# Side-chain changes in a minibinder against a metallo-beta-lactamase domain-containing protein

The target, a metallo-beta-lactamase domain-containing protein from Hyphomicrobiales, had the sequence: MAFDVDIRIVDEGRPDLRSLVEVTEFFEGEVFSENGLTVSALRVDHPPVTDCFALRFDHPEGTVVFSSDTAYFPPLADFASGADILVHEAMLAAGVDRLVARTGNGARLKEHLLASHTFAEQAGAIAETAGVGRLVLHHLIPADDPEISQADWIAAVRKSWPGALTIASDGLVVEIADDSSG

The 70-residue starting binder had the sequence: MKIETNFGEIELDGATEIFILQLDKKKKRMRLYIFRIKKDATEEEKEKEKKKIEEILKDKNVVFFPQFNN

Backbone model:
């Protein structure tokens, strides 16, 4: 199964001279380097999909790592080492139990989730080992359970990660500001 | 869904998540935008998200990548 992410890079320049990088096939390692931006890829563990990649964007203004969809994958900690932001998918154990209980094919759903996704505490452990500036949780499982609050997500992550934490919602904006000199 | 940008039209049919890194060298900052496109989103909801994305992509220093999850 082909990796299904296109990377489009819009570089500041003349309106008639623009670069757009589209990457339709990834391999591990550096996949792009131009204009101060380096993009690296690491294959992660998301069965049955075999071509799933974490992405690391290195730029003088900041470094961001995206886990993509993945089961708990400890090598991601080295890949994300020192990043300003780690964006990681997460599931919540209590929320998974509730989702499974209300799903007609719950046993298969649970097997899939356990094989393919990362618990919030595990994402926190990766962030702690990597030494990132901020952990951003996204692709939350479950996304919209009325019995699960932002506090529940925070409490789970805090078992392993004491640093800066953002629980993503649609349209989230996270800023790395470098104007604290002075 | 099709996105209008300063460098042309981009097709996003099938995208489920869209990440945008906005690199502002003048302000020495980076912003990360995360958009999730629900599979059951109405056309009105898709149009609203499209407008937000198009406005951000008017910036000249962005990294844009949609994710197509299975």
């Amino acid at each position: 199964m082909a990796f299904d992410v296109d990377i489009r890079i819009v570089d500041e320049g003349r309106p008639d001279l623009r670069s757009l990088v589209e990457v339709t096939e990834f391999f591990e390692g550096e996949v792009f380097s131009e204009n101060g931006l380096t993009v690296s890829a690491l294959r992660v563990d998301h069965p049955p999909v075999t071509d799933c990649f974490a992405l690391r964007f290195d730029h003088p203004e900041g470094t961001v790592v995206f886990s993509s969809d993945t089961a708990y994958f400890p090598p991601l900690a080295d890949f994300a080492s020192g990043a300003d932001i780690l964006v990681h998918e997460a599931m919540l154990a209590a929320g998974v139990d509730r989702l499974v209980a209300r799903t007609g094919n719950g046993a298969r759903l649970k097997e899939h989730l356990l094989a393919s996704h990362t618990f919030a505490e595990q994402a926190g452990a990766i962030a702690e080992t990597a030494g990132v500036g901020r952990l951003v949780l996204h692709h939350l499982i479950p996304a919209d359970d009325p019995e699960i609050s932002q506090a529940d997500w925070i409490a789970a992550v805090r078992k392993s990660w004491p640093g800066a934490l953002t629980i993503a919602s649609d349209g989230l904006v996270v800023e790395i500001a470098d104007d604290s000199s002075g | 869904m099709k996105i209008e940008t300063n460098f042309g039209e981009i097709e996003l049919d099938g995208a489920t998540e869209i990440f945008i890194l906005q690199l502002d060298k003048k302000k020495k900052r980076m912003r990360l935008y995360i958009f999730r496109i629900k599979k059951d989103a109405t056309e009105e909801e898709k149009e609203k998200e499209k407008k937000k994305i198009e406005e951000i992509l008017k910036d000249k220093n962005v990294v844009f990548f949609p994710q197509f999850n299975n």

The binder's strands paired with the target around R8–V10 and G171–I176, and its side chains covered a hydrophobic surface formed by target F57, V64 and F66, near H138. All structures and effects on binding were computed from a model's assessment of the interface, and none was measured. Each variant was compared with the reference, the best design up to that point.

## R29I and N61I

Together, R29I and N61I were predicted to be harmless. Binder position 29 exchanged a salt bridge with target E175 for contact with A177, while loop position 61 left target E12 and only grazed I9 and V10. The salt bridge seemed dispensable, and the reference stood.

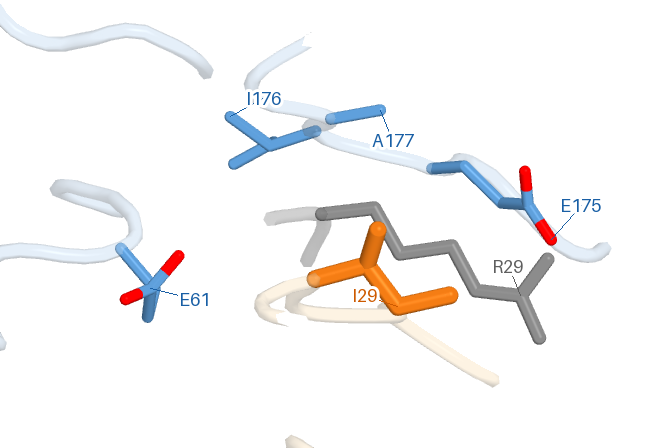
R29I near target E175 and A177, with the old side chain gray, the new one orange and target residues blue. Here and below, any dashes link polar atoms that lie close in one sampled model; only those that persist from model to model count as bonds in the text.

## E49K and K60P

The variant carrying E49K and K60P was far more likely to bind, by the model, and became the reference. Helix position 49 made no lasting target contact before or after, and proline at loop position 60 gave up the lysine's backbone hydrogen bond to target E12. The binder shifted, its L23 and K25 reaching target E61. Proline may have stiffened the loop, but the contacts did not explain the gain.

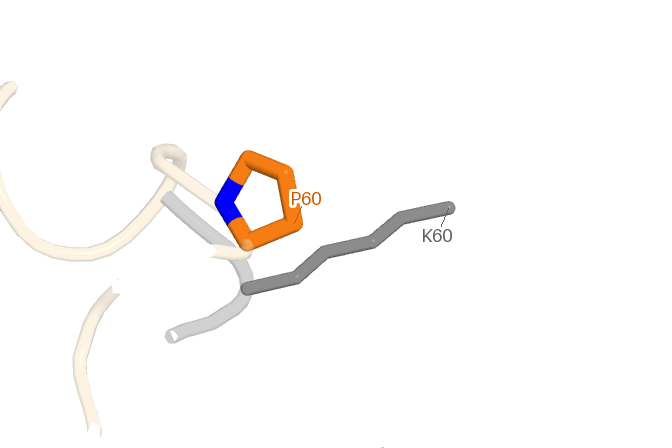
K60P, with the old binder laid onto the new pose and no target residue close enough to draw.

## L23I

L23I left predicted binding about the same and was not kept. Although the pose moved, isoleucine touched target H59 and E61 as leucine had, suggesting that either branched shape suited this strand position.

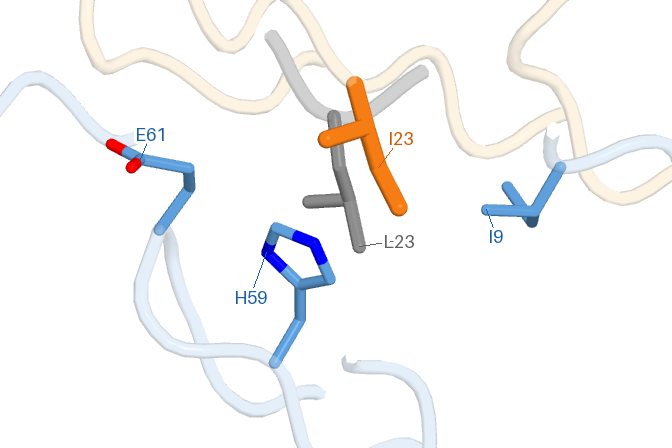
L23I beside target I9, H59 and E61, with the old binder laid onto the new pose.

## E17D and F68L

Combining E17D with F68L was predicted to be very harmful, and the pair was dropped. Binder E17 had hydrogen-bonded to target H138, and binder F68 had rested against target F3, V5, L55 and F66. The model could not place the variant reliably. Either shorter side chain might have fallen short of its partners.

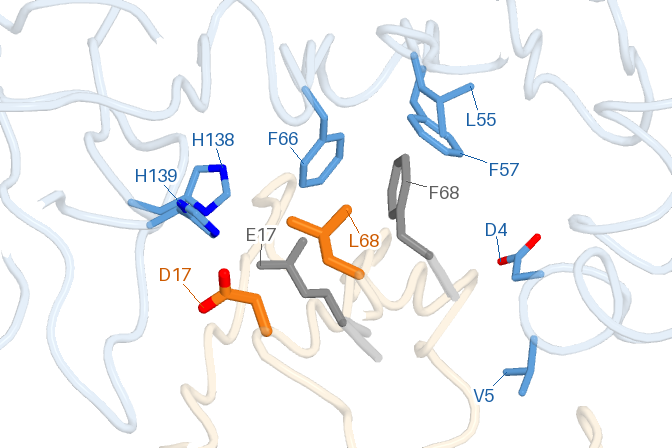
E17D and F68L, with target V5, L55, F66, H138 and H139.

## I34Y

On its own, I34Y was predicted to be helpful, and it was carried forward. Isoleucine had only brushed the target, whereas tyrosine lay against target A168, S169, D170 and L172 and made backbone hydrogen bonds with G171 and L172. The larger ring probably filled space along this loop and steadied the strand pairing.

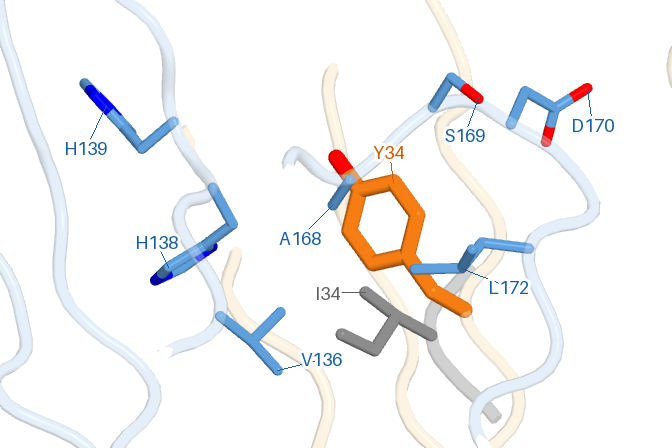
I34Y beside target A168, S169, D170 and L172.

## M30R and L32S

With M30R and L32S, the binder was much less likely to bind, by the model, and the reference was retained. Binder M30 had contacted target G62, V64, D84 and I85, and binder L32 had also touched I85. No dependable pose emerged. Placing a charge and a small polar group on this largely hydrophobic patch was plausibly costly, though their effects could not be separated.

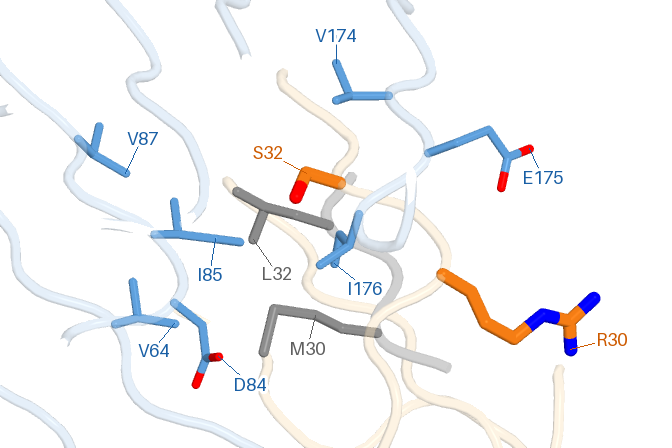
M30R and L32S, with target V64, D84, I85, V174 and I176.

## F68Y

F68Y was predicted to be neutral and was not adopted. Phenylalanine had touched target F3, V5 and F66, but in the shifted pose tyrosine held no consistent contact. The contacts did not reveal why this loss was tolerated.

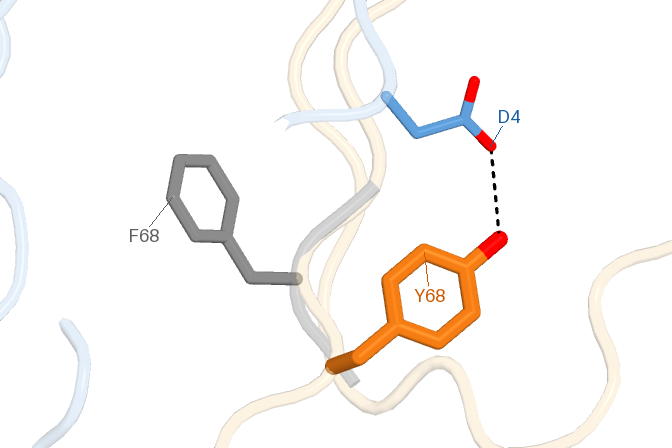
F68Y near target D4, with the old binder laid onto the new pose.

## K28L and Y34D

The model judged K28L with Y34D strongly harmful, so neither was retained. As the pose shifted, the backbone bond from binder position 28 moved from target D178 to I176. Aspartate at 34 lost the ring's contacts and the pairing with target G171 and L172, leaving a backbone hydrogen bond to D170. A short acid beside that acidic residue may have been unfavorable, although K28L could also have contributed.

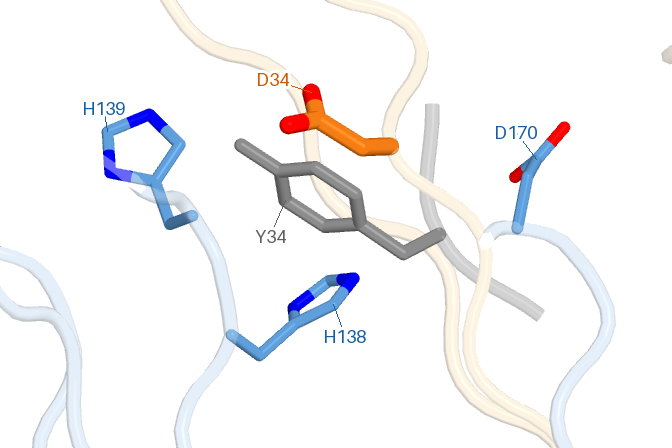
Y34D near target H138, H139 and D170, with the old binder laid onto the new pose.

## F7Y and R31Q

Predicted binding was essentially unchanged by F7Y and R31Q, and the reference remained. In an altered pose, tyrosine at loop position 7 added target R8, P15 and L20 to the phenylalanine's contact with V10. Glutamine at 31 touched target E175 without the arginine's salt bridge. The changes may have been individually minor or may have offset each other.

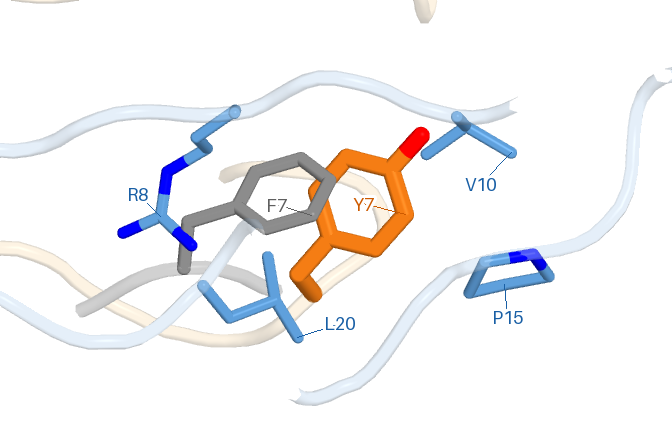
F7Y among target R8, V10, P15 and L20, with the old binder laid onto the new pose.

## F7W and F19I

F7W and F19I were jointly predicted to be harmless, but were not taken up. The binder moved, and tryptophan met target R8 and L17 instead of V10. Isoleucine at strand position 19 lost target V87 but kept F66 and H138, suggesting that a smaller hydrophobic group could serve there.

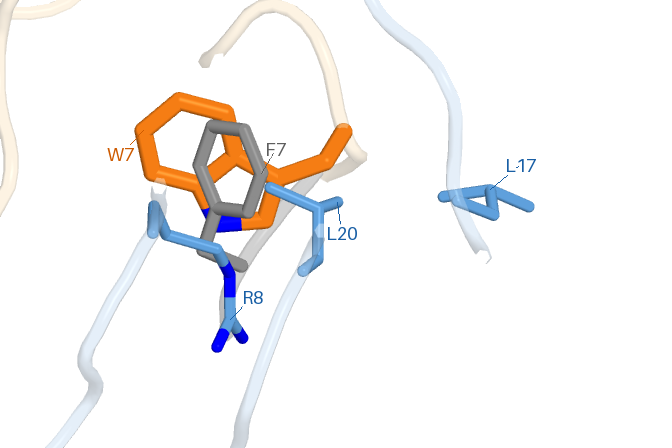
F7W near target R8, L17 and L20, with the old binder laid onto the new pose.

## E11R

By the model, E11R made the binder no more or less likely to bind, and it was set aside. Glutamate had only skimmed target R8, and arginine found no regular partner in the shifted pose. The position was probably too peripheral for its charge to matter.

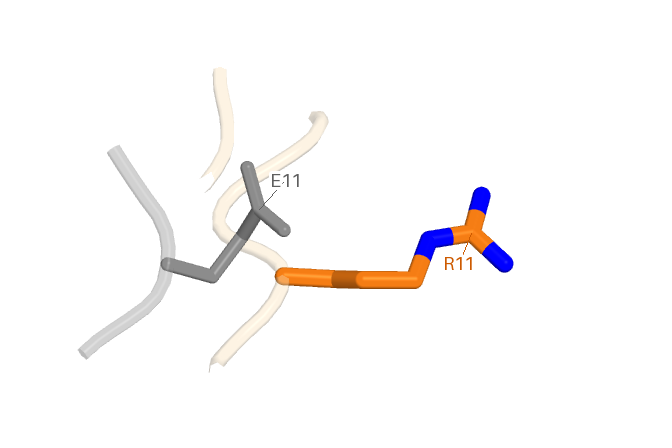
E11R, with no target residue close enough to draw.

## M30V and R36H

The pair M30V and R36H had little predicted effect, leaving the reference in place. With the pose shifted, valine kept the backbone bond to target I176 and touched E61 and G62, but no longer V64, D84 or I85. Histidine lost the salt bridge to target D144 while staying near D170. Unlike the earlier arginine, valine kept position 30 hydrophobic, which may explain the tolerance.

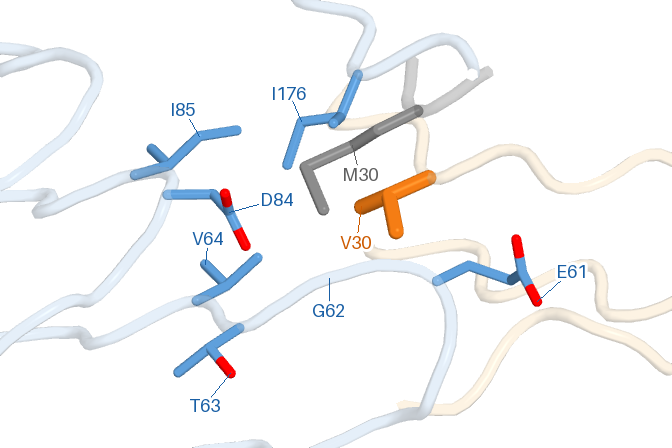
M30V, with target E61, G62, V64, I85 and I176.

## F65Y and P66I

F65Y with P66I made the binder more likely to bind, by the model, and this variant became the reference. Tyrosine preserved the phenylalanine's contact and backbone bond with target R8. Binder P66 had touched only target F66, whereas isoleucine also reached V5, I7 and F57. Isoleucine suits a strand better than proline and covered more hydrophobic surface, making it the likelier contributor, though it was not tested alone.

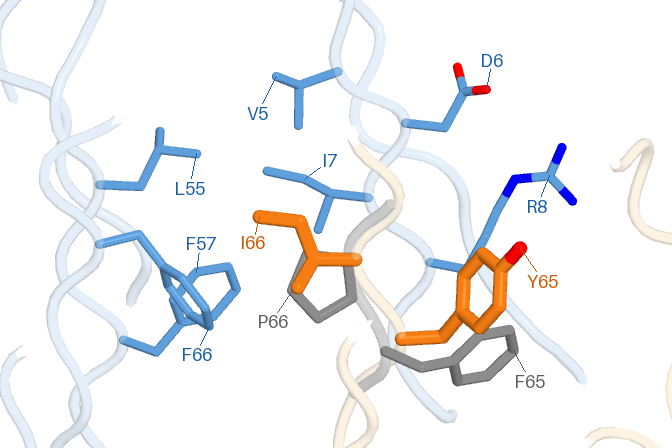
F65Y and P66I, with target V5, I7, R8, F57 and F66.

## E17L

The single change E17L was predicted to be severely harmful and was discarded. Binder E17 had hydrogen-bonded to target H138 and the backbone of H139, and with leucine the model found no trustworthy pose. Leucine's side chain cannot form these bonds, and the earlier aspartate may have been too short for them, suggesting that both polarity and reach mattered.

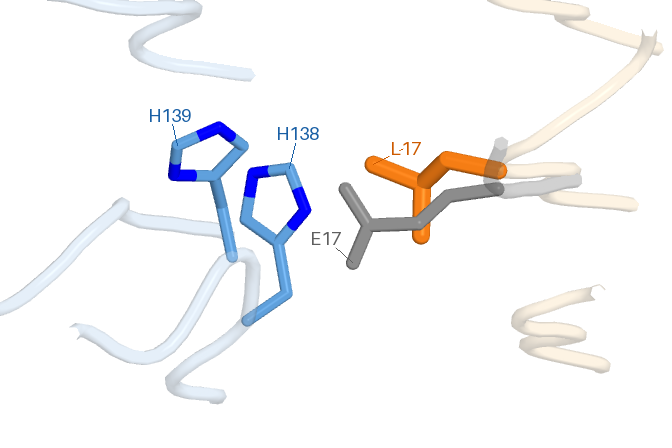
E17L beside target H138 and H139, with the variant laid onto the earlier design's pose.

## Y34T and Q67K

Y34T and Q67K left the binder far less likely to bind, by the model, and were not kept. Threonine hydrogen-bonded to the backbone of target S169 and still paired with G171, but lost the ring's contacts and the bond to L172. Lysine at 67 kept the backbone bond to target D6. As with Y34D, removing the ring was the probable cost, although neither change was isolated.

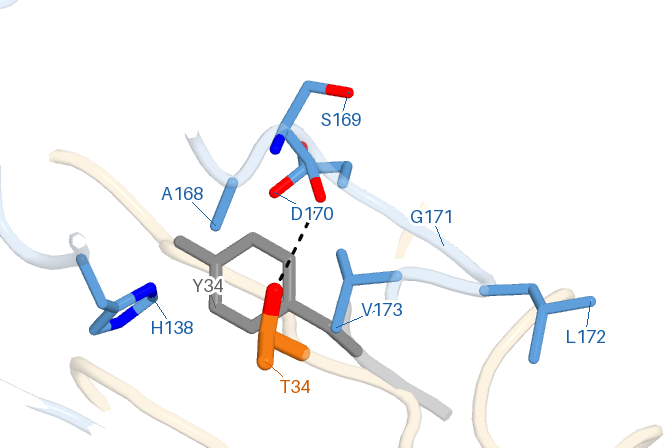
Y34T beside target A168, S169, D170, G171, L172 and V173.

## The final design

The best design carried I34Y, E49K, K60P, F65Y and P66I. It had a confidently modelled interface and was predicted to be far more likely to bind than the starting binder.

Its sequence was: MKIETNFGEIELDGATEIFILQLDKKKKRMRLYYFRIKKDATEEEKEKKKKKIEEILKDPNVVFYIQFNN

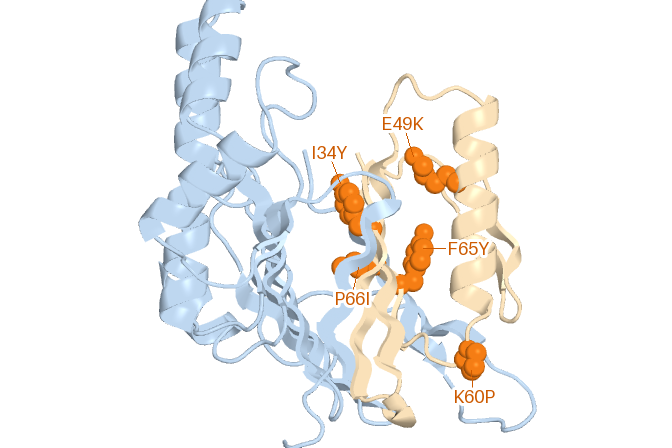
The final complex, with the target pale blue, the binder pale orange and side chains that differ from the start as orange spheres.

## What the target wants from a binder

The predictions favored a binder that paired its strands with target D4–V10 and G171–D178 and covered the hydrophobic surface between them. They favored glutamate at binder position 17 for target H138 and H139, and tyrosine at 34 along target A168–L172. Hydrophobic side chains suited binder positions 19, 30, 32 and 66, facing target F57, V64, F66 and I85. K49 and P60 were strongly favored as a pair, for unclear reasons, although K49 formed a salt bridge with target D170 in the final model.

Binder positions 7, 11 and 23 tolerated the replacements tried, and the salt bridges from 29, 31 and 36 each appeared expendable. The predictions argued most directly against leucine at 17. With less certainty, because these changes came in pairs, they also argued against shortening E17 or F68, putting a small polar residue at 34, and introducing charged or polar side chains at 30 and 32.